# Mutating a nanobody against an N-acetyltransferase domain-containing protein

Target, an N-acetyltransferase domain-containing protein: MEYMIDDRELNASIFIDFVNKVWQGNYDLDKTQIALSKTINLTAYDNDKLIGCLRILSDGYYFGTITELLVLPQYQKQGVGSKLLQLAKDNTPTMLYFGSQPTVEQFYEKNGCQKSLQSYIIKKER

Starting nanobody, numbered sequentially along the chain: QVQLQESGGGLVQAGGSLRLSCAASGNTDIVYAMGWYRQAPGKEREFVAAIRRSGRIRYADSVKGRFTISRDNAKNTVYLQMNSLKPEDTAVYYCASNGDDYWGQGTQVTVSS

A model of the two together, with the target as the first chain:
């Protein structure tokens, strides 16, 4: 397994193809390119195959979050997510404050993340 | 959505050379790595060489120093220059992209004694 910090080769076409293997959807190419330019993009490769991605959105000083942590289904539960999260902890310019789905809270806690404040959502269509 | 077309296989005597080509077509914007695998009769498919868009290259130990992979980004094509061929290099050679996401049809390489 090889891991990249701030993967400059990850473009919108590659990311959309990858994310559709985890969360199938209709993603806008140009808007995805802009979104990738605003994040630190951590990636995992099994040799020549992109298998995981974690994206950090941070202002560099006051606030940062993990916008997503994605691992291909056939690579899940093999430590890829844990390694990406550890690399995020080691390389983030700020604290990272993020929500978790209830079904994966144990994953974050086992990886040294702490429960924090209750969160709220202002919904908006993409 | 990505199609891969190999060419350049054939029959060659031991010690000879061949150059394989693989052209990608279709949605080539998603292709960040291309490479070669091979499968001899009765054996499992094995990795040969790969090149990433970044230029990073990997070789199997059995071909290091004899095979050279290269890429022409303008043509979405990768090449495998095979020198000092041995009978044990006899196999069907498959082009693949992004690890094992997309495969070509394969091209036969036969190295005679």

All structures here are computer-generated, and their binding effects are predictions from scoring, not measurements.

## Leucine 30, asparagine 54, glutamate 101

What follows from leucine in place of Ile30 (CDR1), asparagine in place of Ser54 (CDR2) and glutamate in place of Asp101 (CDR3)? On the target, Ile30 rests against Ser13 and Asp17, Ser54 hydrogen-bonds to Glu9, and Asp101 forms salt bridges with Lys21 and Lys49 while lying near the like-charged Asp17.

Result: Predicted binding is improved, and this mutant becomes the incumbent. Leu30 keeps the same partners, Asn54 only grazes Glu9, and Glu101 bridges to Lys21 while leaning on Lys49. The binder's Asp29 and Ala33 gain contacts with the target's Asn11 and Asp48, so the loops may sit better, though no single mutation can be credited.

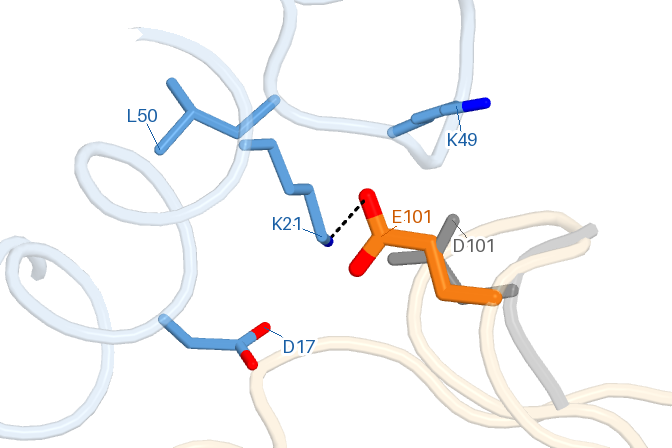
Glutamate in place of Asp101 beside target Asp17, Lys21 and Lys49, with the old side chain gray, the new orange and the target blue. These views use one predicted model apiece and draw its polar contacts as dashes; the discussion ignores those that don't recur across predictions.

## Serine 29, tyrosine 53, glutamate 100

How does the incumbent take serine in place of Asp29, tyrosine in place of Arg53 and glutamate in place of Asp100? Asp29's backbone hydrogen-bonds to the target's Asn11, Arg53 brushes its Glu9, Asn11 and Ile14, and Asp100 pairs with its Lys49.

Result: Predicted affinity is much lower. Ser29 keeps the backbone bond and Tyr53 skims Glu9, but Glu100 finds no lasting partner. The binder's Glu101 and Tyr102 lose contacts too, suggesting that the longer acid unsettles CDR3.

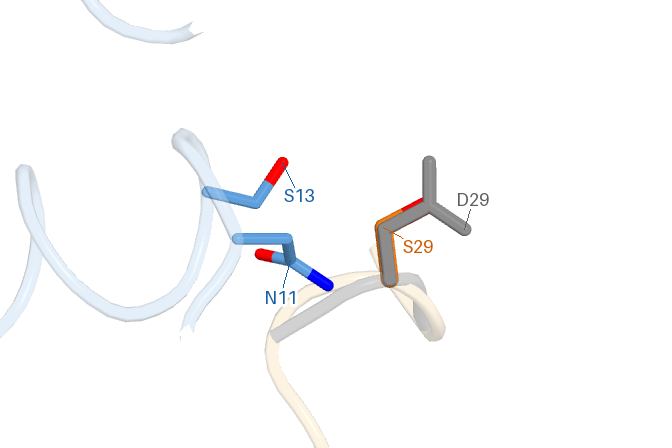
Serine in place of Asp29, near target Asn11 and Ser13.

## Phenylalanine 30, leucine 56, isoleucine 58

What about phenylalanine in place of Leu30, leucine in place of Arg56 and isoleucine in place of Arg58? Leu30 lies on the target's helix at Ser13 and Asp17. Arg56 pairs with the target's Glu2, and Arg58 with its Asp48 while touching Asn47.

Result: The mutant is far inferior by the score, with no reliable docked arrangement. Hydrocarbon side chains cannot form salt bridges, so leaving two target acids without these partners is a plausible cause.

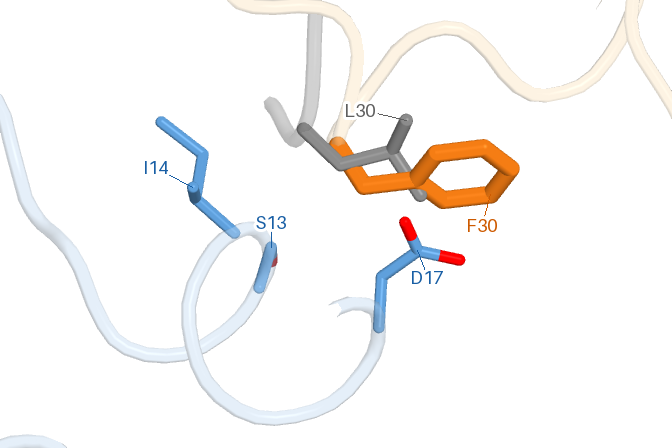
Phenylalanine in place of Leu30, near target Ser13, Ile14 and Asp17.

## Isoleucine 53, lysine 58, tryptophan 102

What happens with isoleucine in place of Arg53, lysine in place of Arg58 and tryptophan in place of Tyr102? Arg53 is peripheral, Arg58 engages the target's Asn47 and Asp48, and Tyr102 hydrogen-bonds to its Asp17.

Result: Predicted binding is sharply reduced, and the nanobody's placement becomes uncertain. Lysine lacks arginine's broad hydrogen-bonding tip and tryptophan lacks tyrosine's hydroxyl; any of the three changes could be responsible.

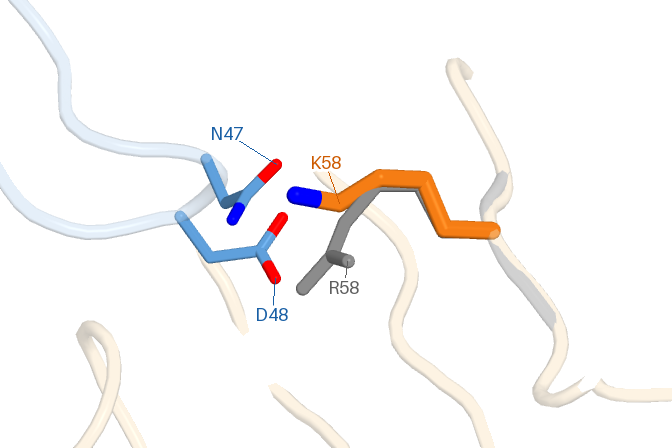
Lysine in place of Arg58, overlaid on the incumbent's pose beside target Asn47 and Asp48.

## Asparagine 30, lysine 53, alanine 56

Where do asparagine in place of Leu30, lysine in place of Arg53 and alanine in place of Arg56 lead? Leu30 meets the target's Ser13 and Asp17, Arg53 makes only glancing contacts, and Arg56 bridges to its Glu2.

Result: The combination is predicted to be very harmful, and no convincing complex emerges. Alanine offers Glu2 neither reach nor charge, which may explain part of the loss.

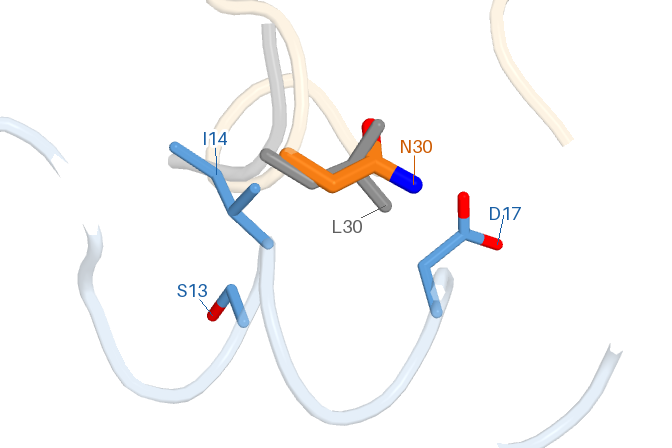
Asparagine in place of Leu30, near target Ser13, Ile14 and Asp17.

## Leucine 29, isoleucine 30, aspartate 101

How does leucine in place of Asp29 fare alongside two reversions, isoleucine in place of Leu30 and aspartate in place of Glu101? On the target, Asp29 bonds to Asn11, Leu30 touches Ser13 and Asp17, and Glu101 meets Lys21 and Lys49.

Result: Predicted affinity is lower. Ile30 and Asp101 resume their original contacts, while Leu29 loses the backbone bond and merely brushes the target. That loss may matter, but the reversions could also be undoing the earlier gain.

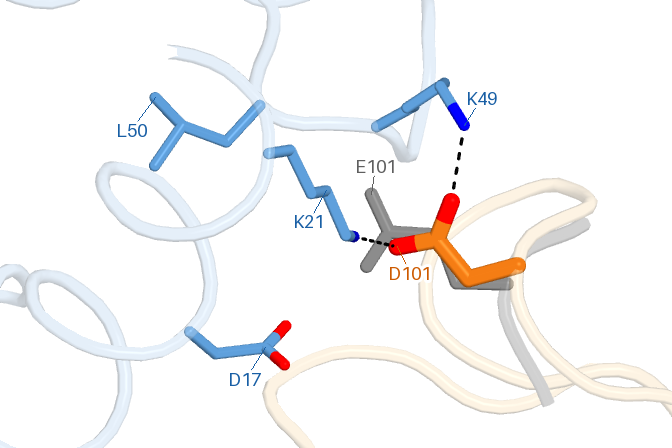
Aspartate in place of Glu101, near target Asp17, Lys21 and Lys49.

## Threonine 32, leucine 56

What comes of threonine in place of Tyr32 and leucine in place of Arg56? Tyr32, in CDR1, nestles against the target's Ile14, Tyr45, Lys49 and Leu50 and hydrogen-bonds to Leu50's backbone. Arg56 pairs with the target's Glu2.

Result: By the score this mutant is greatly inferior, and it has no dependable pose. Threonine is probably too short to cover this largely hydrophobic patch, and leucine cannot keep the salt bridge.

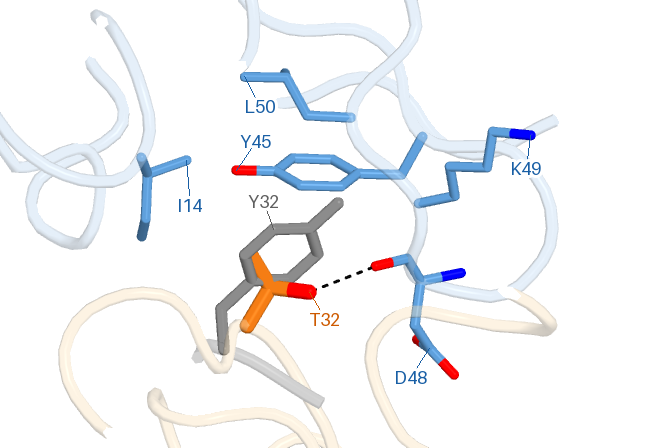
Threonine in place of Tyr32, near target Ile14, Tyr45, Lys49 and Leu50.

## Lysine 52, asparagine 53

What is the effect of lysine in place of Arg52 and asparagine in place of Arg53? Arg52 bridges to the target's Glu2 and lies against its Tyr45, while Arg53 skirts its Glu9, Asn11 and Ile14.

Result: Predicted binding is greatly reduced. Lys52 keeps the bridge and bonds to the backbone of the target's Asn47, but leaves Tyr45; Asn53 just grazes Glu9. Arginine's flat tip may suit the aromatic ring better, although these modest contact changes hardly explain so large a drop.

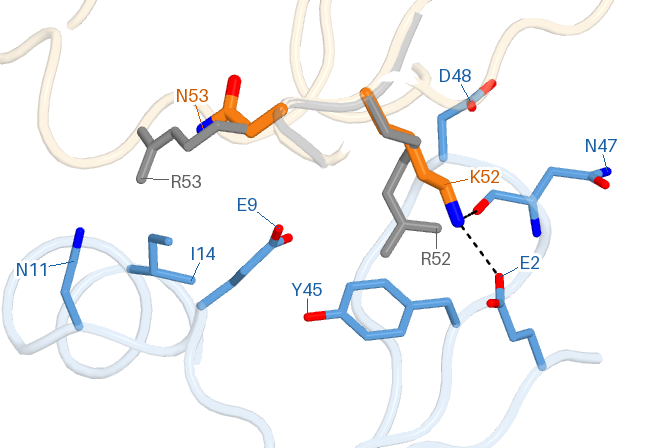
Lysine in place of Arg52 and asparagine in place of Arg53, near target Glu2, Glu9, Tyr45 and Asn47.

## Glutamine 98, arginine 99

How does CDR3 respond to glutamine in place of Asn98 and arginine in place of Gly99? Asn98 lightly touches the target's Asp48 and Lys49, and Gly99 bonds to Asp48 backbone to backbone.

Result: These mutations are predicted to be severely harmful, leaving the binding position unresolved. Glycine lets backbones approach closely, and a bulky arginine may prevent that.

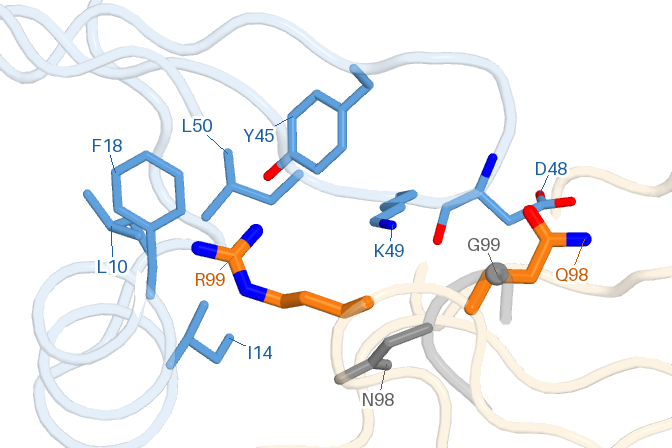
Glutamine in place of Asn98 and arginine in place of Gly99, overlaid on the incumbent's pose near target Tyr45, Asp48 and Lys49.

## Glutamate 29, methionine 32

What do glutamate in place of Asp29 and methionine in place of Tyr32 bring? Asp29 bonds to the target's Asn11, and Tyr32 covers the patch around its Ile14 and Leu50.

Result: Predicted affinity is far lower, and no trustworthy pose is found. Methionine is hydrophobic but has neither ring nor hydroxyl, so greasiness alone may not be enough here.

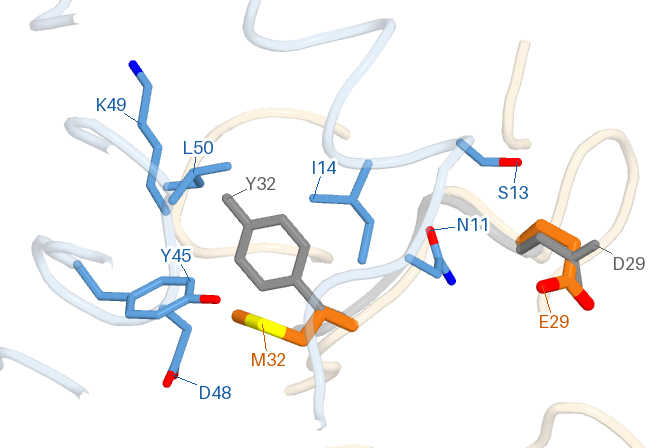
Glutamate in place of Asp29 and methionine in place of Tyr32, near target Asn11, Ile14, Tyr45 and Leu50.

## Histidine 32, lysine 53

And histidine in place of Tyr32, with lysine in place of Arg53? Tyr32 both packs against and hydrogen-bonds to the target's Leu50, while Arg53 sits at the interface's edge.

Result: The mutant proves far inferior by the score, without a well-defined complex. Histidine's smaller, more polar ring may fall short of the Leu50 backbone, though Lys53 could share the blame.

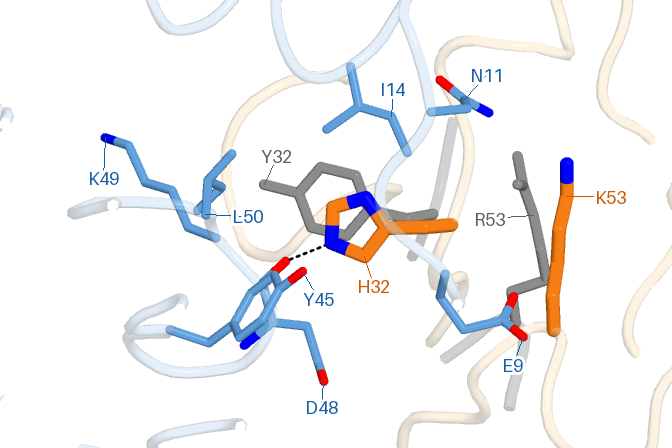
Histidine in place of Tyr32 and lysine in place of Arg53, near target Glu9, Ile14, Tyr45 and Leu50.

## Histidine 52, lysine 56

What changes with histidine in place of Arg52 and lysine in place of Arg56? Both arginines bridge to the target's Glu2, and Arg52 also rests on its Tyr45.

Result: Predicted binding is strongly reduced. Lys56 holds its bridge, but His52 gives up Glu2 and Tyr45 for a hydrogen bond to the target's Asp48. Short and mostly neutral, histidine seems a poor stand-in for arginine.

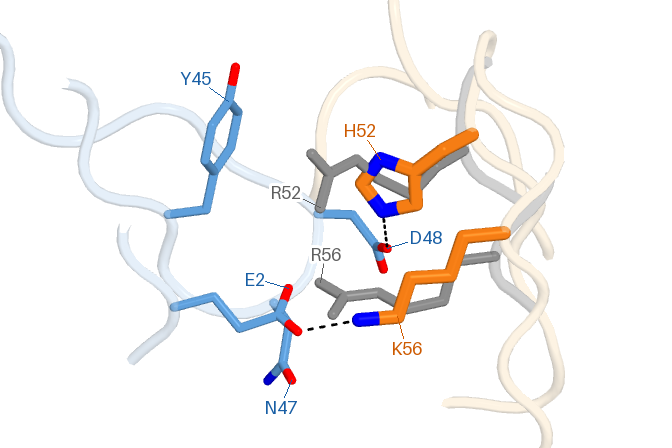
Histidine in place of Arg52 and lysine in place of Arg56, near target Glu2, Tyr45 and Asp48.

## Isoleucine 30, serine 54, lysine 58

What if isoleucine in place of Leu30 and serine in place of Asn54, both reversions, accompany lysine in place of Arg58? On the target, Leu30 touches Ser13 and Asp17, Asn54 grazes Glu9, and Arg58 holds Asn47 and Asp48.

Result: Together they are predicted to be very harmful. Ile30 keeps its partners and Ser54 regains hydrogen bonds to Glu9, but Lys58 switches to the target's Glu2. The binder's Asp29, Tyr32 and Tyr102 each lose a contact, hinting that Arg58 helps seat the whole nanobody.

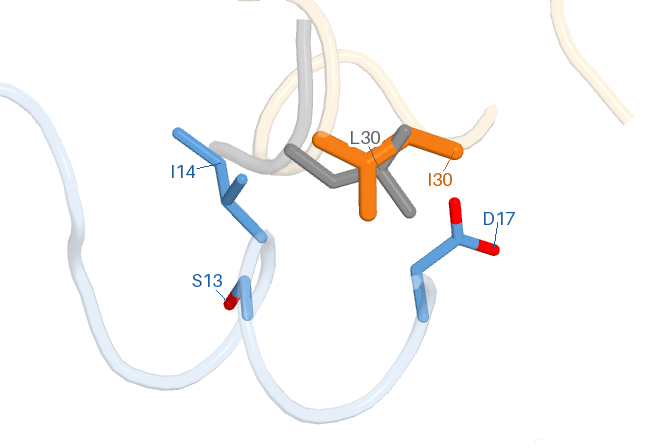
Isoleucine in place of Leu30, near target Ser13, Ile14 and Asp17.

## Serine 30, tyrosine 101

What should we expect from serine in place of Leu30 and tyrosine in place of Glu101? Leu30 lies against the target's Ser13 and Asp17. Glu101 bridges to its Lys21 and touches Lys49, close to the like-charged Asp17.

Result: Predicted affinity is higher, making this mutant the incumbent. Ser30 retains both contacts. Tyr101 packs against Asp17, Lys21 and Lys49 and hydrogen-bonds to the backbone of the target's Leu50. The binder's Asp100 and Tyr102 add packing, while Tyr32 leaves Lys49. Relieving repulsion and adding a ring probably outweigh the lost salt bridge, though serine may contribute.

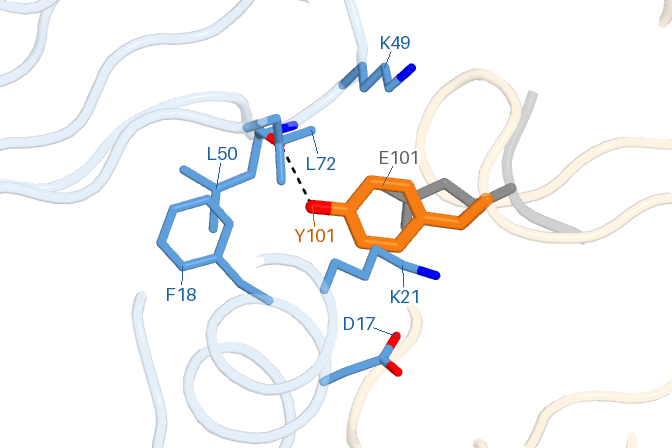
Tyrosine in place of Glu101, among target Asp17, Lys21, Lys49 and Leu50.

## Lysine 58, aspartate 101

How does this incumbent handle lysine in place of Arg58 and aspartate in place of Tyr101? Arg58 grips the target's Asn47 and Asp48, and Tyr101 spans its Asp17, Lys21, Lys49 and Leu50.

Result: Predicted binding is much reduced. Lys58 scarcely reaches Asn47 and loses Asp48. Asp101 bridges to both target lysines but again faces Asp17, so those bridges apparently cannot offset the combined losses.

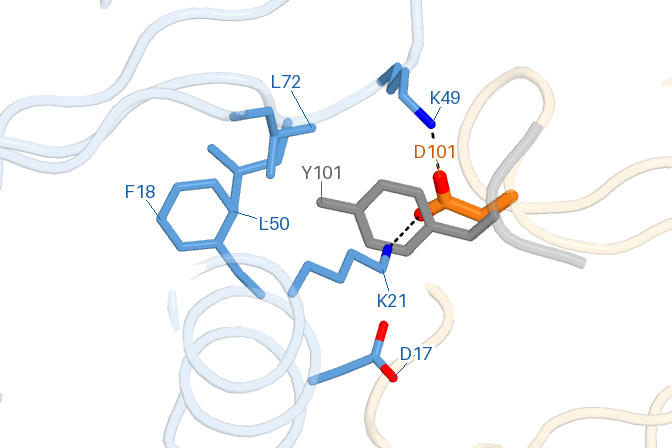
Aspartate in place of Tyr101, near target Asp17, Lys21, Lys49 and Leu50.

## Glutamate 98, asparagine 101

What results from glutamate in place of Asn98 and asparagine in place of Tyr101? Asn98 brushes the target's Asp17, Asp48 and Lys49, while Tyr101 packs between its Asp17 and two lysines.

Result: The mutant is far inferior by the score, and its docking is uncertain. Glu98 would put negative charge near two target acids, and asparagine probably cannot fill the ring's space.

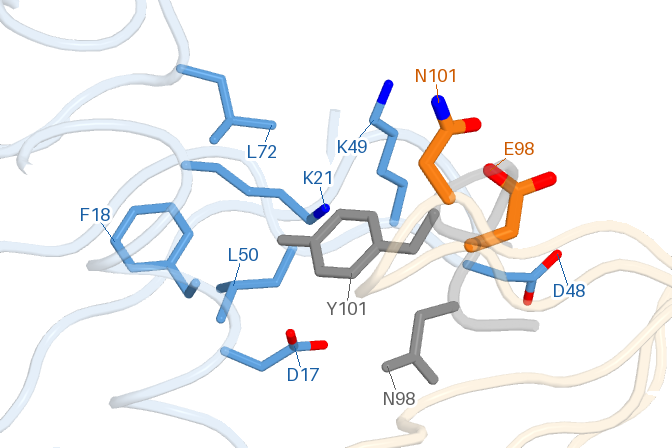
Glutamate in place of Asn98 and asparagine in place of Tyr101, overlaid on the incumbent's pose near target Asp17, Lys21, Asp48 and Lys49.

## What the target wants

The best design carries serine in place of Ile30, asparagine in place of Ser54 and tyrosine in place of Asp101. It is far superior to the start by the score, with a confidently modelled interface.

Final nanobody: QVQLQESGGGLVQAGGSLRLSCAASGNTDSVYAMGWYRQAPGKEREFVAAIRRNGRIRYADSVKGRFTISRDNAKNTVYLQMNSLKPEDTAVYYCASNGDYYWGQGTQVTVSS

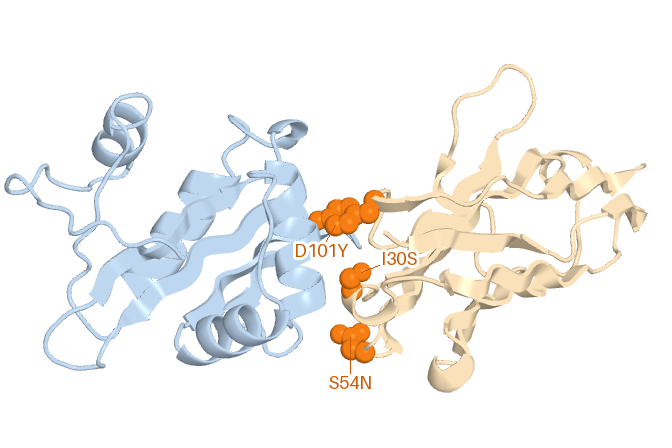
The final complex, with the target pale blue, the binder pale orange and the side chains that differ from the start as orange spheres.

The predictions favor binder tyrosines at 32 and 101, packing on the target and bonding to its Leu50 backbone, with Tyr102 engaging its Asp17. They favor arginines at 52 and 56 for the target's Glu2, and at 58 for its Asn47 and Asp48. In CDR3, the binder's Gly99 allows a close backbone approach to Asp48, and the short Asp100 pairs with Lys49. The binder's Asp29 and Asn54 add hydrogen bonds to the target's Asn11 and Glu9, while position 30 keeps its contacts as isoleucine, leucine or serine.

The predictions argue against exchanging the CDR2 arginines, even for lysine and even at the lightly engaged position 53. They also disfavor shrinking Tyr32, enlarging Gly99 or Asp100, and placing acids at 98 or 101, near the target's Asp17. Since every mutant combines mutations, these preferences remain inferences.